Biochemist: The target is a cytoplasmic protein from Corynebacterium mastitidis: MGIDHHRLYAETTELSESLPGAEVYSFTPGWEAARVCGKWFMLTTVLKEERIVILKAAPEDAMALRQMYREITTGYHMNKRHWITVRAGGGMSAELLRELVTDSYRAVLGTIPRSRRPLGWERYLA

The starting binder is a nanobody, numbered sequentially along its chain: EVQLVESGGGLVRAGGSLRLSCAASLRGLGGSLYLMGWFRQDPGKEREFVAAILNIDGRTSYPDSVKGRFTISKDNARNAVYLQMNNLKPEDTAVYYCAVRRLGGPDPEYYYYWGQGTQVTVSS

This is the structural model for those sequences.
Amino acid sequence: MGIDHHRLYAETTELSESLPGAEVYSFTPGWEAARVCGKWFMLTTVLKEERIVILKAAPEDAMALRQMYREITTGYHMNKRHWITVRAGGGMSAELLRELVTDSYRAVLGTIPRSRRPLGWERYLA
Amino acid sequence: EVQLVESGGGLVRAGGSLRLSCAASLRGLGGSLYLMGWFRQDPGKEREFVAAILNIDGRTSYPDSVKGRFTISKDNARNAVYLQMNNLKPEDTAVYYCAVRRLGGPDPEYYYYWGQGTQVTVSS
Repeated sequence: MGIDHHRLYAETTELSESLPGAEVYSFTPGWEAARVCGKWFMLTTVLKEERIVILKAAPEDAMALRQMYREITTGYHMNKRHWITVRAGGGMSAELLRELVTDSYRAVLGTIPRSRRPLGWERYLA
Repeated sequence: EVQLVESGGGLVRAGGSLRLSCAASLRGLGGSLYLMGWFRQDPGKEREFVAAILNIDGRTSYPDSVKGRFTISKDNARNAVYLQMNNLKPEDTAVYYCAVRRLGGPDPEYYYYWGQGTQVTVSS
């Protein structure tokens, strides 16, 4: 069961805000981002009247996901190898979306030295 | 620990079929999204992607060289992945490897866990 673009926004921002040390904020008009220790793991905006969510993904993961889901394309305004754009649609379940957001957070969290990681980080870097 | 054991390889005539099986123990892999799949390799050549299935919803991916002839599937109850290979051609001859990779996570290296491989030989 896929999500609509309003649920895409709500699920993504609520989950991002809930992750240890993460905050969602408006960094410029029309754009919101989530960061942990100053590093982005999620961006979202409205493009041509559609909500899009932009997430970090490893290049091989990004390539596989784009082949499997028409709702997933190359990263908008971000490095095309390391970022994907996620849209609402029949193939984008809430469960899949939550995993993609969490994986993006994990990828960024792993680049942060252990001494600077937020409290509770251990649950996500297994 | 992650362990993968392939079976079902063998000798078959061109036009024939084989079904490969991969018994998987994914203990210790971490994360929730896994690509499971098959690669193949001729001696002296690089491993070639053959098929993948995503655990969360069973979505699949294939290169053009096998699309329509090969089908990947999984059995969650048995922790098994299968590759049904139909209309086999001599160029499908290779060692076939079961593989699994966790999506996401902090590891800067992309790597698959690999089985030991099973030989598939397609005779003319």

What is the site like?

Structural biologist: It is mostly helical. The target offers hydrophobic L65, M68, L96 and L100, loop residues Y69 and L125, acidic E60, D61, E95, E99 and D103, and basic R106. All structures and outcomes here are computed, not measured. Each variant is compared with the running best, and its substitutions carry forward only if it takes over.

Biochemist: In the binder's CDR3, P106 rests on target G110 and L125, and Y110 on target A58. Should P106G with Y110E keep, gain or lose binding?

Structural biologist: It is predicted to lose a great deal. The glycine only grazes L125, the glutamate finds no steady partner, and some CDR1 packing goes too. Removing both rings probably costs contact surface, and glycine may loosen the loop.

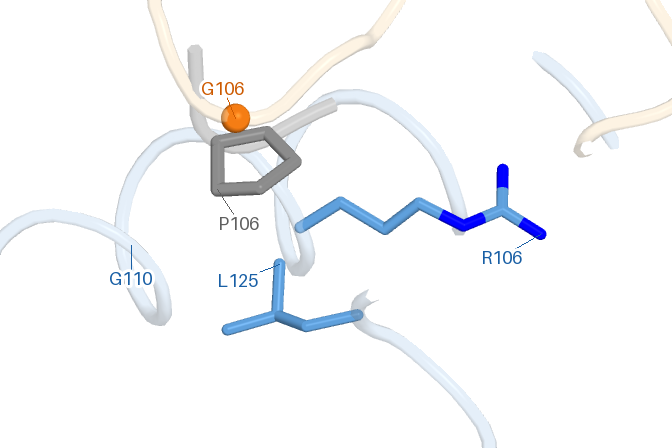
P106G near target R106, G110 and L125, with the old side chain gray, the new one orange and target residues blue. The close-ups each come from a single predicted structure, whose polar contacts are dashed; the text follows the consensus of the predictions, so the two can differ.

Biochemist: Binder L33 in CDR1 lies against target L96 and E99, while D57 in CDR2 touches and hydrogen-bonds to target Y69. Does L33D with D57K disrupt association?

Structural biologist: Severely, the prediction says, and no reliable pose emerges. Aspartate beside E99 would replace hydrophobic contact with repulsion, and lysine cannot accept a hydrogen bond. Either could be responsible.

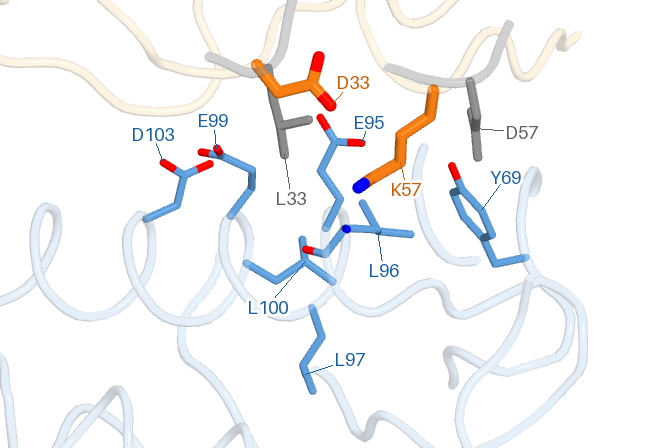
L33D and D57K, laid onto the earlier design's pose, near target Y69, L96 and E99.

Biochemist: S32 in CDR1 contacts target E99 and hydrogen-bonds to it. How does S32G alter recognition?

Structural biologist: Predicted recognition improves, so S32G is carried forward. Glycine hardly reaches E99, and the contacts don't explain the gain. Its backbone freedom may be worth more than the hydrogen bond.

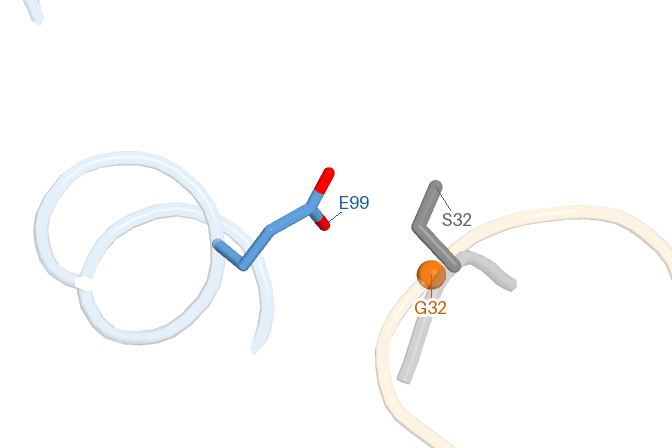
S32G beside target E99.

Biochemist: In CDR3, R101 forms salt bridges with target E60 and D61, and the G104 backbone hydrogen-bonds to that same D61. What is expected of R101K with G104Y?

Structural biologist: A large loss of binding is likely. Lysine bridges only to D61. Tyrosine reaches target D103, R106 and L125, but the backbone bond is gone. The added surface apparently cannot replace those polar links.

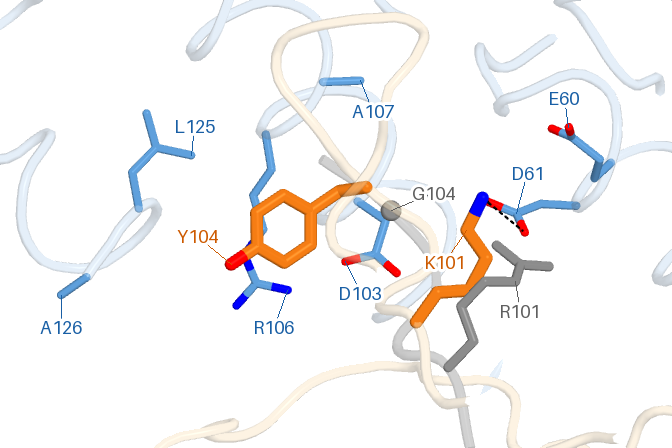
G104Y and R101K with target E60, D61, D103, R106 and L125.

Biochemist: Does L33Y alone, replacing the leucine against target L96 and E99, disrupt association?

Structural biologist: Yes, modelled association is badly disrupted. Tyrosine keeps L96, but the pose shifts. Binder I56 and D57 lose their packing, while framework F39 and F49 meet target E60 and M63. The ring seems to fit poorly where leucine sat.

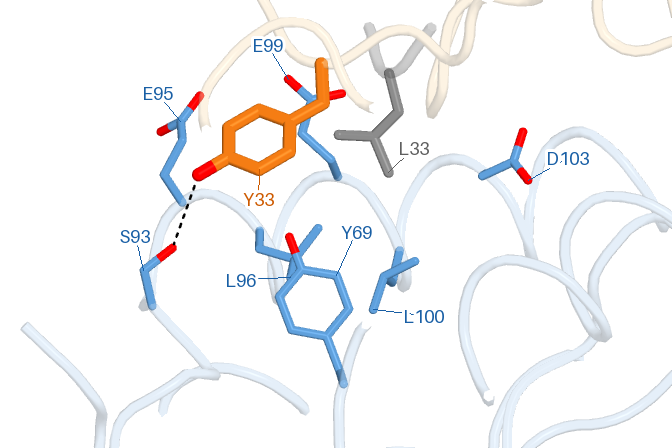
L33Y near target L96, E99 and L100.

Biochemist: G105 in CDR3 just brushes target D103, R106 and A107. How does G105A affect recognition?

Structural biologist: It is predicted to be about unchanged, and the running best stays. Alanine makes no steady contact, and binder P106 comes off target G110. The position seems to have room for a methyl group without benefiting from it.

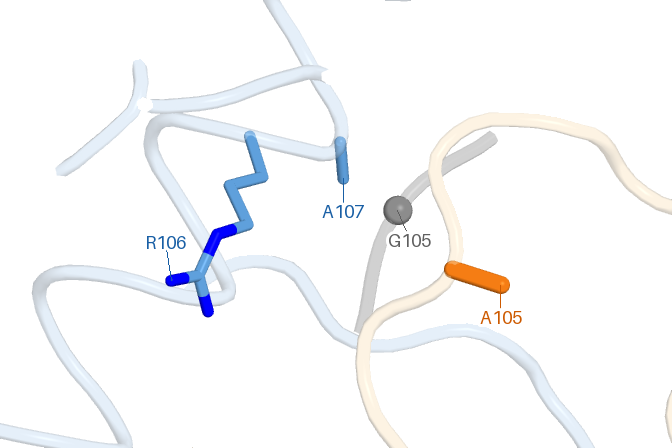
G105A near target R106 and A107.

Biochemist: Binder G32 grazes target E99. R59 in CDR2 lies on target M68 and Y69 and hydrogen-bonds to the M68 backbone. Would G32S with R59K keep, gain or lose binding?

Structural biologist: It is likely to lose binding. Serine touches E99 again, and lysine keeps the packing without the hydrogen bond. That bond may matter, but undoing S32G could account for the loss by itself.

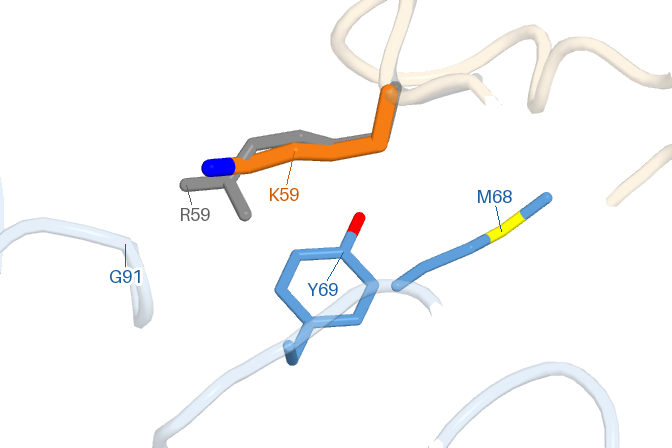
R59K with target M68, Y69 and G91.

Biochemist: In CDR2, L54 sits on target M68 and Y69, while S61 touches M68 and hydrogen-bonds to target Q67. Does L54I with S61Y disrupt association?

Structural biologist: No, association is predicted to strengthen, and both substitutions join the running best. Isoleucine keeps only M68, tyrosine lies across Q67 and M68, and binder Y112 loses its packing on target E60. A ring covering the methionine could outweigh a small polar contact, though the two substitutions share the credit.

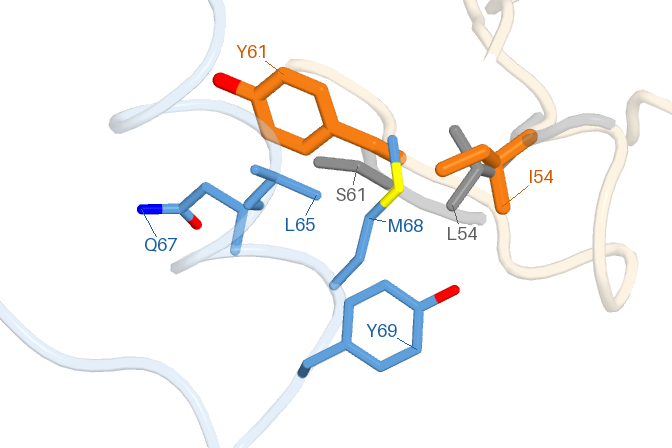
L54I and S61Y with target L65, Q67, M68 and Y69.

Biochemist: Binder G104 has its backbone bond to target D61, and binder Y110 now has no steady partner. What do G104R and Y110L do to recognition?

Structural biologist: Computed recognition worsens. Arginine lies against target D103 and R106, leucine finds no lasting contact, and binder Y112 regains its packing on E60. As with tyrosine at 104, the bond to D61 disappears, suggesting that glycine lets the backbone make that approach.

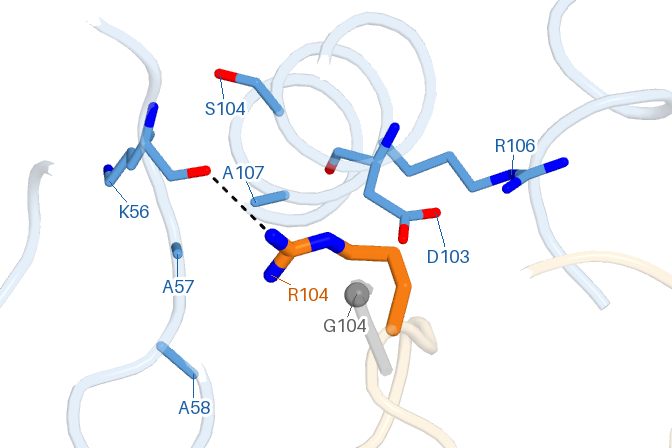
G104R near target D103, R106 and A107.

Biochemist: R102 in CDR3 sits near a like charge, target R106, and binder Y110 remains unengaged. What is the expectation for R102Y with Y110P?

Structural biologist: Binding is likely to fall sharply, with no dependable pose. Removing repulsion sounds helpful, but proline restricts the backbone and might reshape CDR3. The arginine may also have a role of its own.

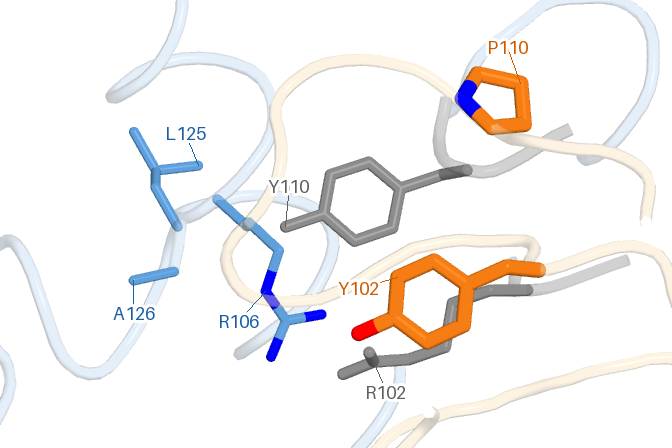
Y110P and R102Y, laid onto the earlier design's pose, near target R106, L125 and A126.

Biochemist: Binder Y61 covers target Q67 and M68, and Y112 in CDR3 hydrogen-bonds to target E60. Does Y61S with Y112D disrupt association?

Structural biologist: Yes, predicted association weakens. Serine recovers its hydrogen bond to Q67, while aspartate makes no steady contact. Losing the ring over M68 could hurt, as could bringing an acid toward E60.

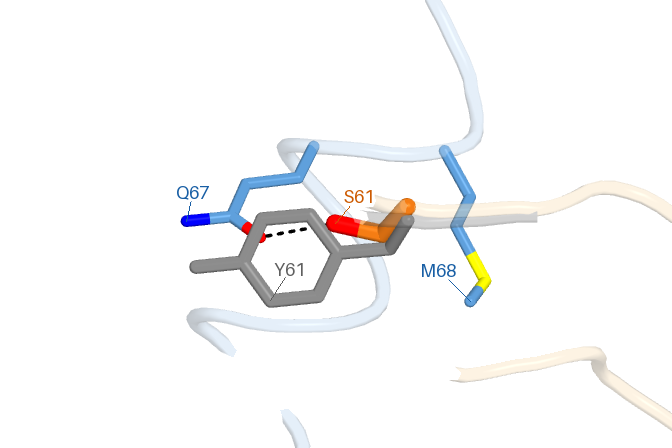
Y61S beside target Q67 and M68.

Biochemist: Neither L29 in CDR1 nor G105 in CDR3 has a steady target contact here. How do L29F and G105Q alter recognition?

Structural biologist: Recognition improves in the model, and both are carried forward. Phenylalanine has no steady partner, and glutamine only skims target R106. However, binder Y61 now reaches target A64, binder P106 meets target R106, and binder R102 no longer crowds that like charge. The benefit may be indirect, through how the loops settle.

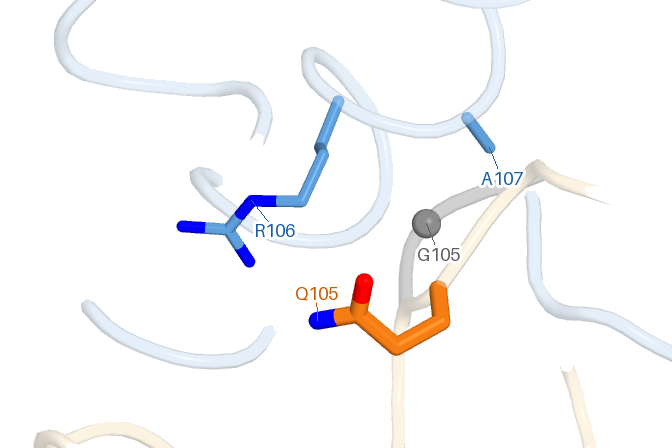
G105Q near target R106 and A107.

Biochemist: Binder G32 grazes target E99, and R101 bridges target E60 and D61. Should G32P with R101K keep, gain or lose binding?

Structural biologist: A heavy loss is expected, and the pose becomes uncertain. Proline would remove glycine's flexibility, and lysine lacks arginine's broad charged group for spanning two acids. Both R101K variants fare badly, but neither isolates it.

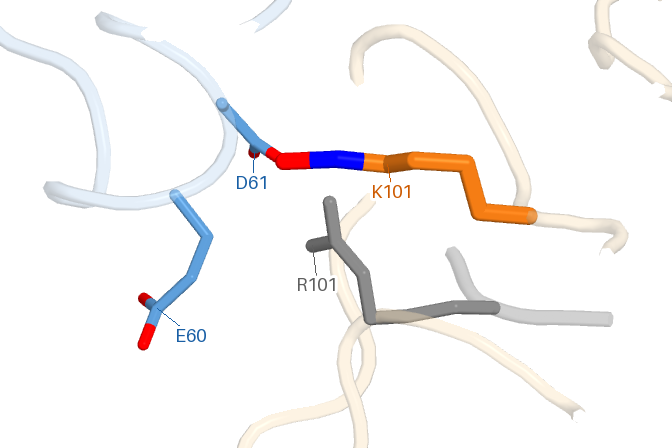
R101K beside target E60 and D61.

Biochemist: In CDR2, I56 nestles against target E95 and L96, and T60 scarcely touches target M68. Does I56Y with T60V disrupt association?

Structural biologist: Yes, strongly, according to the prediction. Yet tyrosine keeps both contacts and adds a hydrogen bond to target S93, while valine still skims M68. The contacts don't explain this loss.

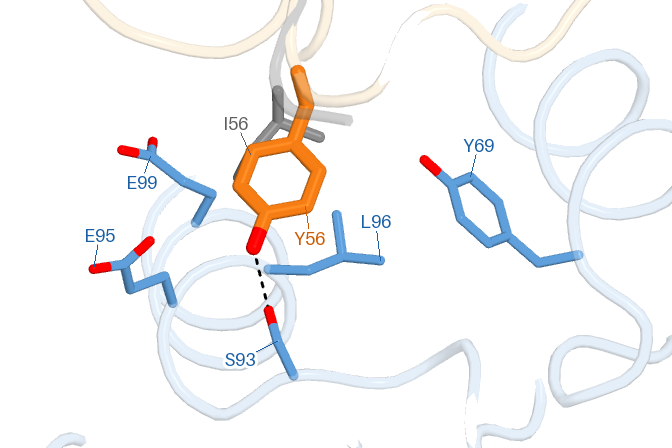
I56Y near target S93, E95 and L96.

Biochemist: Take the binder's G32, at the edge of target E99, and G104, bonded to target D61. How do G32D and G104V change recognition?

Structural biologist: Predicted recognition is far worse, with no trustworthy pose. Aspartate could repel E99, and branched valine may prevent the backbone shape that reaches D61.

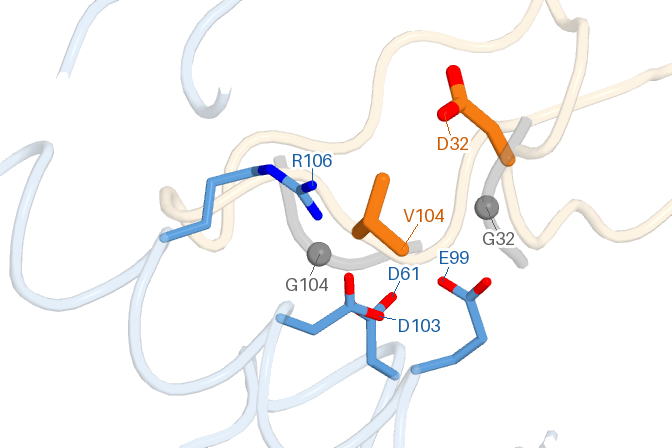
G104V and G32D, laid onto the earlier design's pose, with target D61, E99, D103 and R106.

Biochemist: Binder L33 contacts target L96 and E99, and Y61 spans target A64, Q67 and M68. What is expected of L33P with Y61L?

Structural biologist: It is likely to lose much of its binding. Leucine keeps all three of the tyrosine's partners, but proline loses L96, and binder P106 leaves target R106. Position 33 is the likelier cause, given L33Y, though the pair cannot be separated.

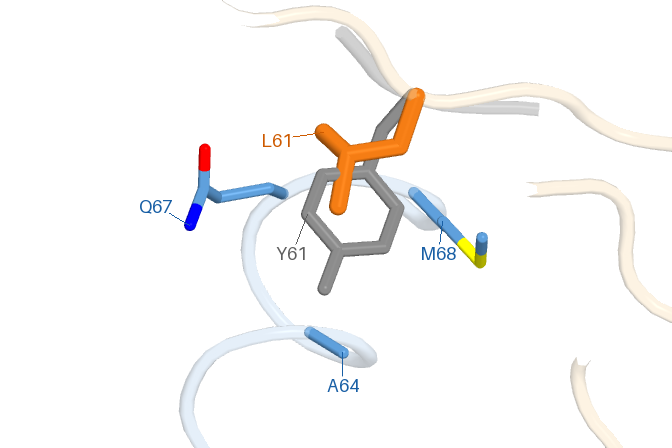
Y61L with target A64, Q67 and M68.

Biochemist: Binder I54 rests on target M68. R59 lies over M68 and Y69 and bonds to the M68 backbone. Does I54V with R59N disrupt association?

Structural biologist: Yes, the computed disruption is large. Valine touches M68 and Y69, and asparagine keeps the hydrogen bond but stops packing on M68. The binder's contacts from Y61 to A64 and from P106 to R106 also go. Two shorter side chains probably cover this patch less well.

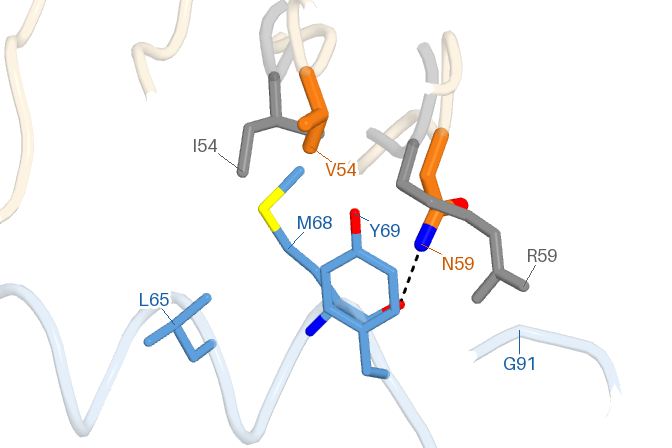
R59N and I54V with target L65, M68 and Y69.

Biochemist: Binder D57 touches and hydrogen-bonds to target Y69, as Y112 does to target E60. How do D57W and Y112N alter recognition?

Structural biologist: It worsens greatly in the model, and no convincing pose is found. Tryptophan may crowd Y69 while giving up the carboxylate, and asparagine may be too short to reach E60.

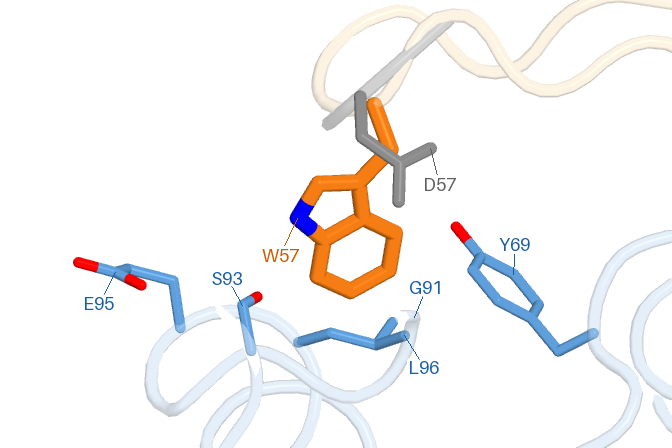
D57W, laid onto the earlier design's pose, near target Y69, E95 and L96.

Biochemist: Which design is best overall?

Structural biologist: The one carrying L29F, S32G, L54I, S61Y and G105Q. It is predicted to be far better than the start, with a confidently modelled interface. Its sequence is: EVQLVESGGGLVRAGGSLRLSCAASLRGFGGGLYLMGWFRQDPGKEREFVAAIINIDGRTYYPDSVKGRFTISKDNARNAVYLQMNNLKPEDTAVYYCAVRRLGQPDPEYYYYWGQGTQVTVSS

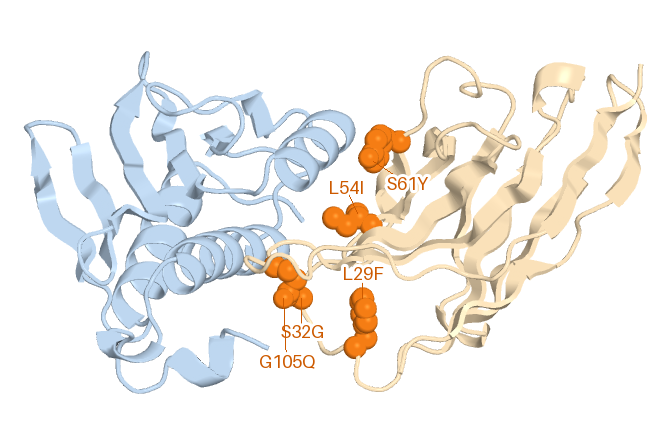
The final complex, target pale blue and binder pale orange, with side chains that differ from the start as orange spheres.

Biochemist: So what does this target want from a binder?

Structural biologist: The predictions favor broad cover over target M68 and Y69, supplied by binder L35, I54, R59 and Y61, with hydrogen bonds from D57 and R59. At target L96 they favor aliphatic side chains, binder L33 and I56, with a flexible glycine at 32.

The target's acidic E60 and D61 suit an arginine at binder 101, a tyrosine at 112 and a glycine at 104 whose backbone can bond to D61. Binder L103 covers target D61 and L65, and binder P106 meets target R106, G110 and L125.

The predictions disfavor tyrosine at 33. Less certainly, since the evidence comes from paired substitutions, they disfavor acids facing E60 or E99, new prolines in the loops, larger residues at 56, 57 or 104, and shorter replacements for R59 and R101.